The target was a glycosyl transferase from Erwiniaceae.

Target sequence: MIPKTIHCIWFGGNEFPALEKKCIESWKKNLPEYEIIYWNESNYNNTDPSYIKALKNKKWAYCSDVARLDLLYKYGGIYLDTDMEVTKSLSRFLDNECFLGKESERYINAAIIGAEKNNDFIAACLDAVLESMRSDFIPIPKIMNEVYKKNSFKINVYERDFFYPYNPFAYPVKNLMFSDITPNTHAIHHWNYSWKPSIPERIFNKVKRTLFKKTSKA

Starting minibinder sequence: MSEDEELSKEEAKEALKELKKAFEGKEKEVLEKLIEVDFEKISEEDMAVLETALDSIQAGARGGITAEMYDNLEKAIEVLDKYIEEQ

Structure prediction before any mutation:
């Protein structure tokens, strides 16, 4: 049985933005019997050289991708991205050895992961990610999908309406529609891109305005 | 082509060169090919593919690239290679 523990990871030392605060309040409201553990640079440590390098270079998304797998392996529980809104109790999923959801018909996503400690799929994902960081620079979500596709692990992969009722990067409609919410929906990933970018937004906006559309409202 | 239009294109290519410095892998490859390609020859449908890829690079830099975002980069590379090879 998966422990009633929520792992929240937030690197960089900044306050939670407004959306992330509301998402965390939804966890407290819908998961009142769960313990929420807040992880950051001061209380999470990983001695792998690839992790240390990513941390020094402020690659927060990569650090979080490694840390969530490591914490789930060691302690079990549920990992939630800070832009994951919880709309119903997640306790129905605790009888799984490991669970996650599809971001689209093709791919799983790691914004929510539940696992018992010492889970074999989590271990395989962590090993593959760390090996890739030593030799290649392959995105962690692609690596997890490859581990999932190539092996017969006992995991429950829920359809996208459970946790990812919309995906602006997989489908033409960019907004969450009311009709995307179904009786299966227990969480909503908001695609908010929570960490401060190391790259000024104005550079991206300049390129997009010049090459694609030149409007003040883009 | 007017002088203002040429300066705008040059400004876009300079901005792409700055963005490229911050990325590795497929993100960097997309940005490199965007610097090289002649945008005037690209269809509206293919321009939408390129815009989606740039959106995916921007979002990935803030919150981590997803599997679907990574596929958007690969599709953009295929489109860009088609136009660059026709040069």

All structures and binding effects described here were computed, and would have to be confirmed by experiment.

The substitution Ala59→Lys, in the binder's third helix, performed on a par with the starting design in silico. Alanine had rested against the target's Phe169 and Tyr193. Lysine kept the Phe169 contact and formed hydrogen bonds to Asn192 and the backbone of Trp191, but left Tyr193. The polar gains may have been offset by that loss and by the cost of ordering a flexible side chain. The starting design remained the baseline.

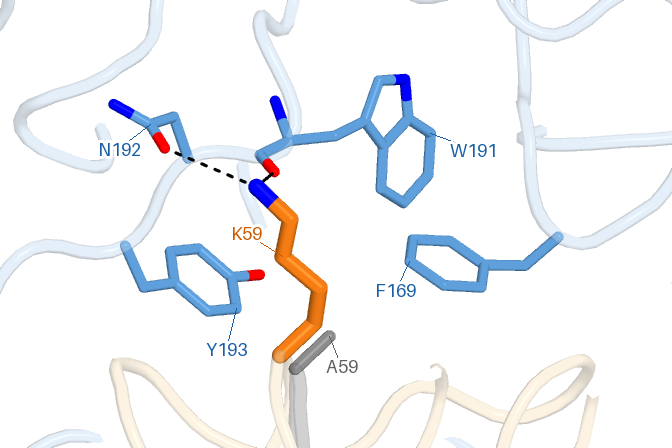
Ala59→Lys beside target Phe169, Trp191, Asn192 and Tyr193, with the old side chain in gray, the new one in orange and target residues in blue. Each close-up shows one of several predicted models, with close polar atoms joined by dashes; the discussion ignores those that don't recur across predictions.

Ser8→Thr/Glu24→Asp, a pair of conservative loop substitutions, left predicted performance essentially unchanged and was not kept. Threonine, like serine, only grazed the target's Thr210. Glu24 had brushed the target's Phe137, whereas the shorter aspartate found no stable partner. Neither position contributed much in this pose.

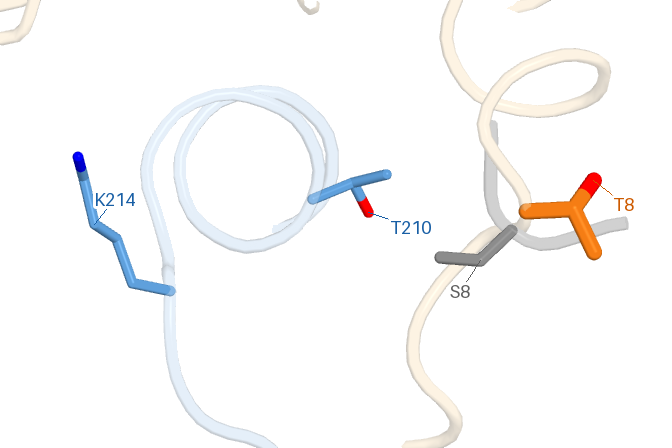
Ser8→Thr near target Thr210 and Lys214.

Arg62→Lys, in the third helix, matched the baseline in silico without replacing it. Lysine preserved the salt bridge to the target's Glu201 and the packing on Tyr193, although it no longer lay against Pro197 or Glu201. Either long, positively charged side chain apparently served here.

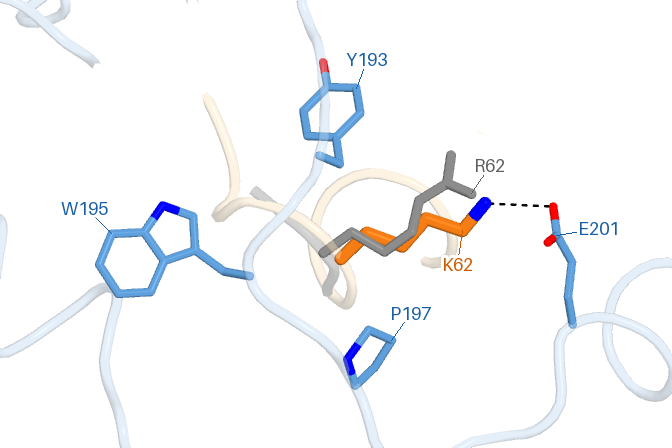
Arg62→Lys with target Tyr193, Trp195, Pro197 and Glu201.

Ile65→Pro, in the loop between the third and fourth helices, outperformed the baseline in silico and took its place. Isoleucine had packed on the target's Pro139, and proline held that contact while adding Tyr193. The pose shifted as well. Binder Phe23 and Ala61 reached the target's Pro197, and binder Glu24 hydrogen-bonded to target Tyr62. Binder Arg62 lost its packing on Tyr193, while Glu68 gave up both a backbone hydrogen bond and an unfavorable charge pairing with the target's Glu103. Proline restricts the backbone, so the benefit may have come from reshaping the loop as much as from the new ring contact.

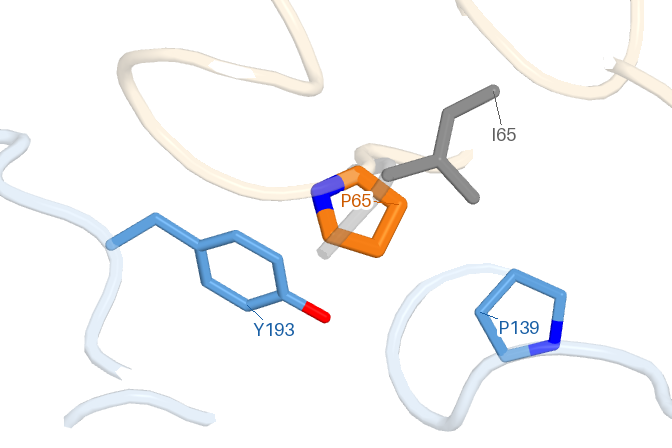
Ile65→Pro with target Pro139 and Tyr193.

With Asp55→Glu/Gln58→Ala, both in the third helix, the design underperformed by a wide margin in silico, and the baseline stood. Glutamate retained the salt bridge to the target's Lys208 and added packing against it. Alanine still touched the target's Phe204 but could not make the glutamine's hydrogen bonds to Glu201 and Lys208. Binder Leu19 and Leu54 also lost contact with Ile199 and Val207, respectively. Poorer seating on this stretch of the target was a possible cause, although neither substitution was tested alone.

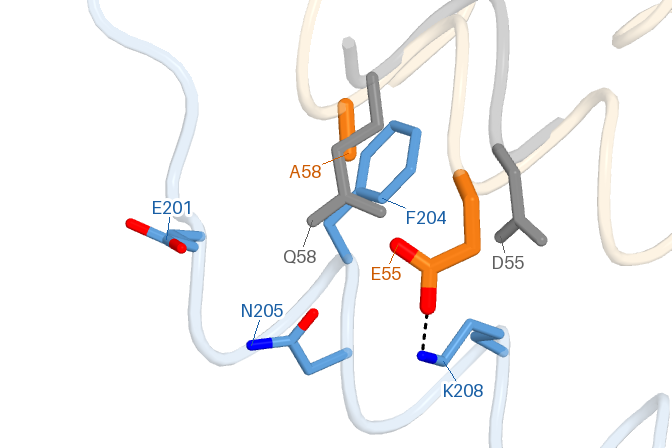
Gln58→Ala and Asp55→Glu with target Glu201, Phe204, Asn205 and Lys208.

Gly63→Met, at the end of the third helix, outperformed the baseline in silico and was carried forward. Glycine had hardly reached the surrounding target residues, whereas methionine packed against Pro168, Phe169 and Trp191. Its flexible, sulfur-containing side chain suits aromatic surfaces and probably filled space that glycine had left empty. Binder Glu68 also gained contact with Phe169 and Asp71 a hydrogen bond to the target's Tyr107, while Glu24 lost its bond to target Tyr62.

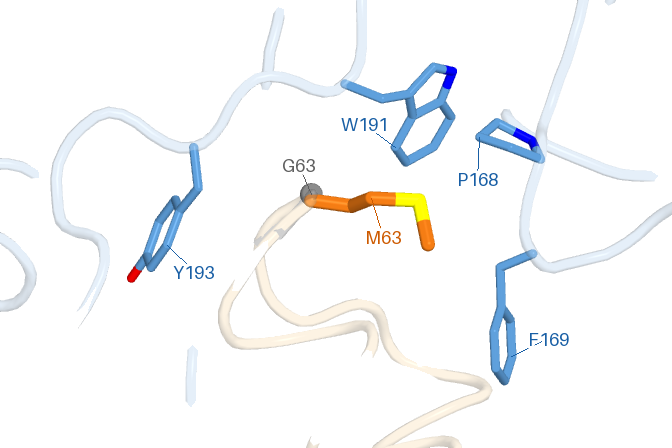
Gly63→Met among target Pro168, Phe169, Trp191 and Tyr193.

Ala12→Ser, in the first helix, made no appreciable difference in silico and was not retained. Serine sat against the target's Thr210 and Leu211 just as alanine had, and its hydroxyl group made no new hydrogen bond to the target.

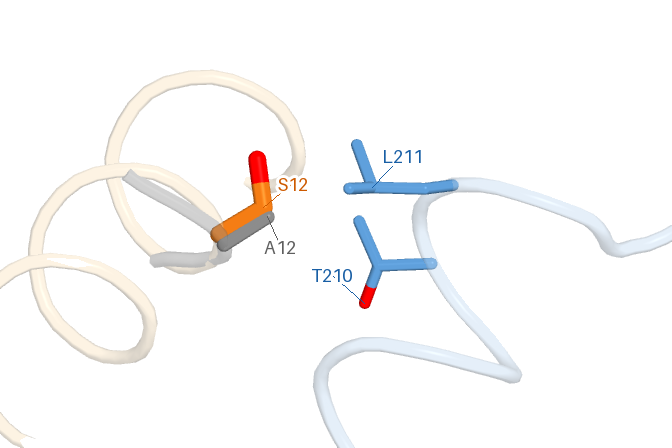
Ala12→Ser against target Thr210 and Leu211.

The variant Ile57→Asp/Thr66→Ser underperformed the baseline in silico and was set aside. Ile57, in the third helix, had packed on the target's Phe204, but aspartate lost that contact and merely skimmed Phe169. In the following loop, serine exchanged threonine's contact with target Glu103 for one with Phe169. The pose moved, and binder Leu19 came away from the target's Ile199 and Ile203. Placing a charge against a hydrophobic face was the likelier cause, though the pairing left this unproven.

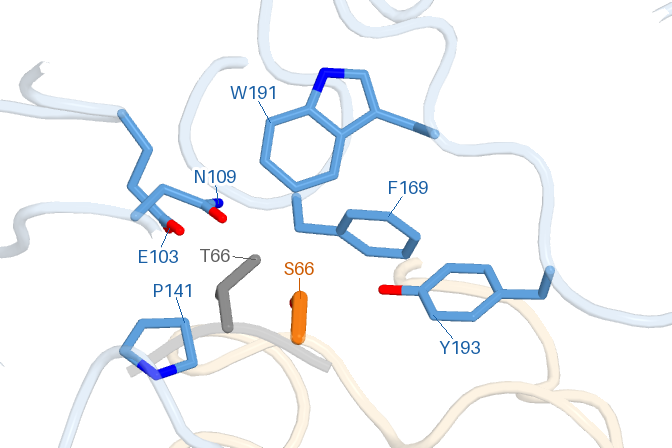
Thr66→Ser with target Glu103, Asn109, Pro141, Phe169, Trp191 and Tyr193.

After Ser8→Asn, predicted performance stayed level, and the baseline was unchanged. Asparagine made only glancing contact with the target's Thr210, as serine and threonine had, suggesting that this loop position was indifferent among small polar residues.

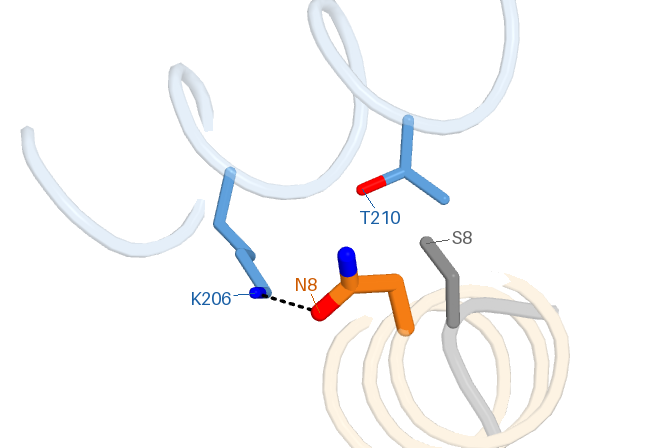
Ser8→Asn near target Lys206 and Thr210.

Ala12→Tyr/Leu54→Phe outperformed in silico and became the new baseline. Both aromatic residues kept their predecessors' target partners: Thr210 and Leu211 for Tyr12, and Phe204, Val207, Lys208 and Phe212 for Phe54 in the third helix. The larger rings presumably covered the same helical surface more fully. The binder's N-terminal loop also engaged, with Glu3 making a backbone hydrogen bond to the target's Arg209, Glu6 a salt bridge to Lys213, and Leu7 packing on Lys206. Binder Gln58 lost its hydrogen bond to Lys208. The gain could not be divided between the two substitutions.

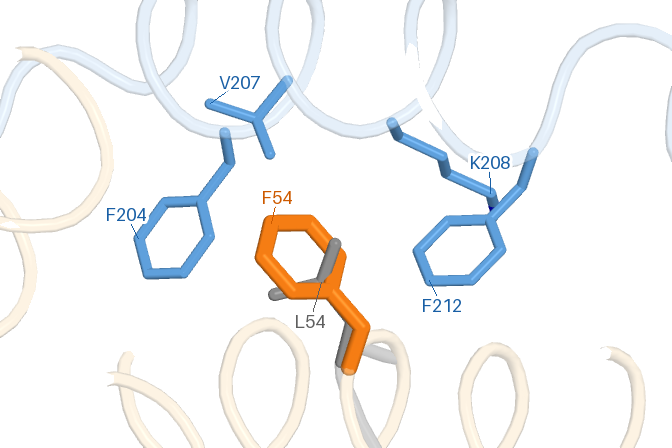
Leu54→Phe with target Phe204, Val207, Lys208 and Phe212.

Glu24→Arg/Phe54→Ile underperformed in silico and was discarded. By this stage binder Glu24 formed a salt bridge with target Lys59 and packed on target Tyr62 and Phe137. Arginine lost these interactions and set a positive charge beside the lysine. Isoleucine, smaller than phenylalanine and branched near the backbone, kept only the target's Lys208 and lost Phe204, Val207 and Phe212. Charge repulsion and reduced hydrophobic contact could each have contributed.

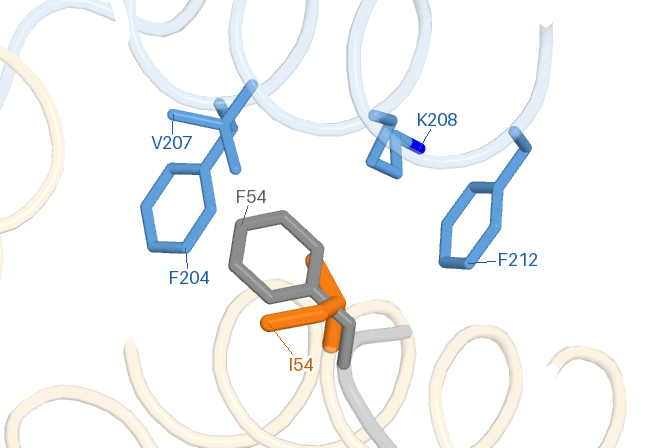
Phe54→Ile with target Phe204, Val207, Lys208 and Phe212.

Glu24→Met alone drew level with the baseline in silico and was not adopted. Methionine gave up the salt bridge but packed on target Lys59, Tyr62 and Phe137. The negative charge therefore seemed dispensable when a long neutral side chain covered the same patch.

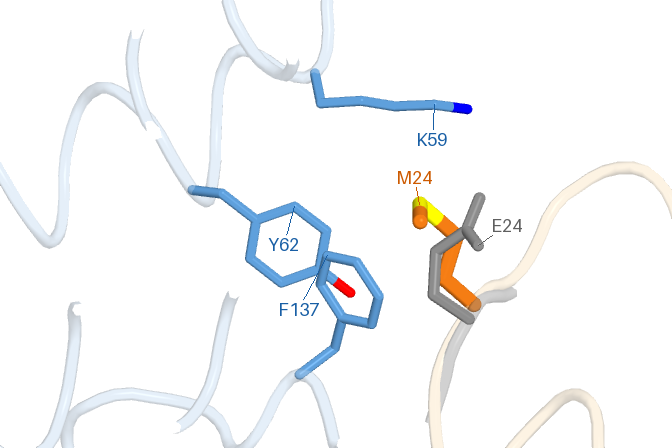
Glu24→Met with target Lys59, Tyr62 and Phe137.

For Leu7→Ile/Ala22→Gly/Glu24→Asp/Gly60→Tyr, the result was underperformance in silico, so the baseline held. Ile7 stayed on the target's Thr210 but lost the backbone hydrogen bond to it and the packing on Lys206. Gly22 lacked the methyl group that had rested on target Ile199, and glycine also tends to weaken a helix. Asp24 kept the salt bridge to target Lys59 but no longer reached Phe137. Tyr60, in the third helix, gained packing on the target's Tyr193, which apparently did not make up for these scattered losses.

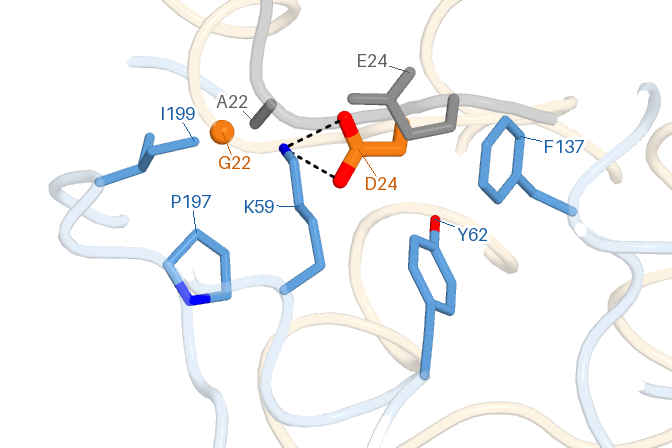
Glu24→Asp and Ala22→Gly with target Lys59, Tyr62, Phe137, Pro197 and Ile199.

Glu3→Gln/Glu24→Gly/Phe54→Met/Ser56→Ile underperformed severely in silico and was dropped. No reliable binding arrangement emerged, so the new contacts could not explain the result. In the baseline, Glu3 had bonded through a backbone contact to the target's Arg209, Glu24 had paired with target Lys59, Phe54 had covered the patch around Phe204, and Ser56 had lightly touched Phe169. Removing the Phe54 ring and the Glu24 side chain together may have mattered, but no single substitution could be blamed.

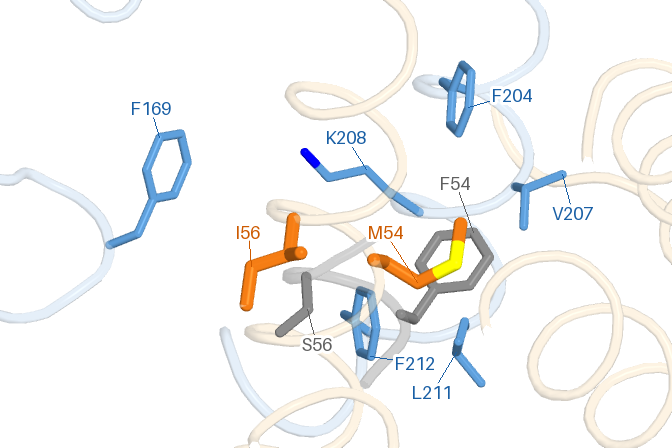
Phe54→Met and Ser56→Ile with target Phe169, Phe204, Val207, Lys208, Leu211 and Phe212.

The combination Glu6→Thr/Leu50→Phe/Asp55→Arg/Gln58→Asp outperformed the baseline in silico and succeeded it. Thr6 traded a salt bridge with the target's Lys213 for packing on Lys213 and Thr210. Phe50, in the third helix, placed an aromatic ring on target Phe212, where leucine had been. Arg55 abandoned the salt bridge to the target's Lys208 and instead packed on Phe169 and hydrogen-bonded to its backbone, despite the nearby positive charge of Lys174. Asp58 remained on target Phe204 without the glutamine's hydrogen bonds to Glu201 and Asn205. Added packing may have outweighed the lost polar interactions, although no substitution was isolated. The result also suggested that missing hydrogen bonds at position 58 did not fully explain the earlier decline with Asp55→Glu/Gln58→Ala.

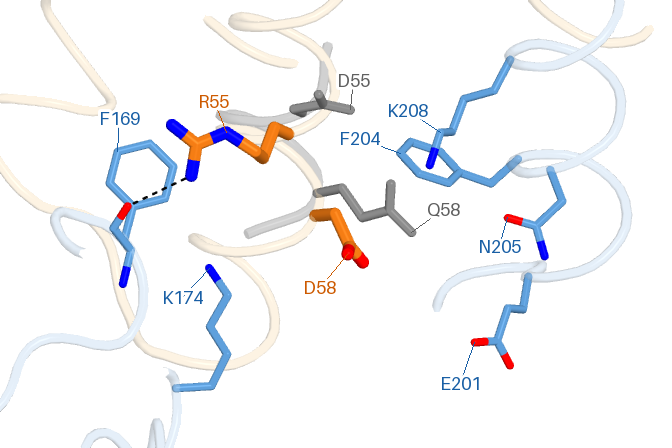
Gln58→Asp and Asp55→Arg with target Phe169, Lys174, Glu201, Phe204, Asn205 and Lys208.

Met47→Leu/Ala59→His/Gly64→Gln/Pro65→Leu underperformed markedly in silico and was not kept. Met47, in the third helix, had spanned the target's Leu211, Phe212 and Thr215, but leucine reached only Phe212. His59 touched Phe169 as alanine had, and Gln64 made only faint contacts. Leu65 kept target Pro139 but lost Tyr193. Binder Glu24 also lost its salt bridge, and Arg55 its hydrogen bond to the Phe169 backbone. Replacing both glycine and proline may have disturbed the loop's shape, consistent with the earlier benefit of Pro65, though the other substitutions could have shared the cost.

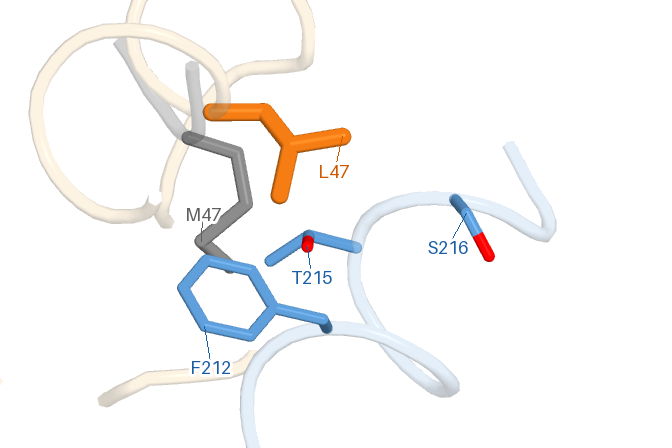
Met47→Leu with target Phe212, Thr215 and Ser216, the old binder superimposed on the new pose.

The best design thus carried Glu6→Thr/Ala12→Tyr/Leu50→Phe/Leu54→Phe/Asp55→Arg/Gln58→Asp/Gly63→Met/Ile65→Pro. It far outperformed the starting design in silico, and its interface was predicted with confidence.

Final sequence: MSEDETLSKEEYKEALKELKKAFEGKEKEVLEKLIEVDFEKISEEDMAVFETAFRSIDAGARMGPTAEMYDNLEKAIEVLDKYIEEQ

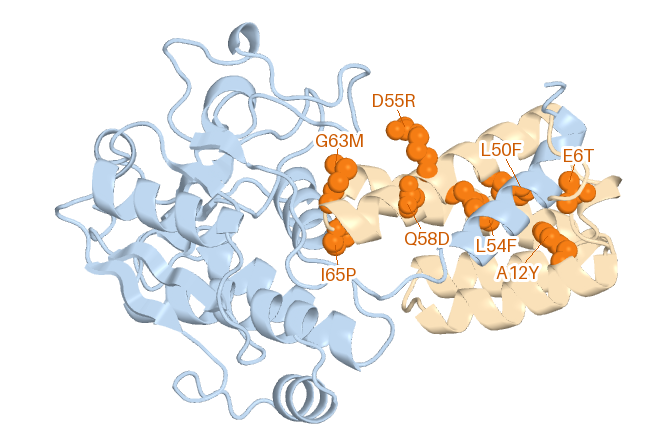
The final complex, with the target in pale blue, the binder in pale orange and side chains that differ from the start as orange spheres.

Overall, the predictions favored nonpolar coverage of two target regions. On the helical face running from Ile203 to Phe212, they favored aromatic residues at binder positions 12, 50 and 54, supported by Leu7, Leu19, Met47 and Ile57, although these preferences came from combined substitutions or from contacts alone. On the loops bearing Pro139, Pro168, Phe169, Trp191 and Tyr193, they favored methionine at binder position 63 and proline at 65, each backed by a single substitution. Arg55 offered further packing and a hydrogen bond at Phe169, while binder Tyr70 and Asp71 supplied aromatic packing and a salt bridge at the target's Lys142.

Polar positions were more forgiving in the models: binder position 8 accepted small polar residues, 24 glutamate or methionine, and 62 arginine or lysine. The changes to avoid, all seen only in combinations, were a charge at 57, isoleucine or methionine in place of Phe54, a positive residue facing target Lys59, glycine at 22 or 24, the Glu55/Ala58 pairing, and replacement of the Gly64–Pro65 loop segment.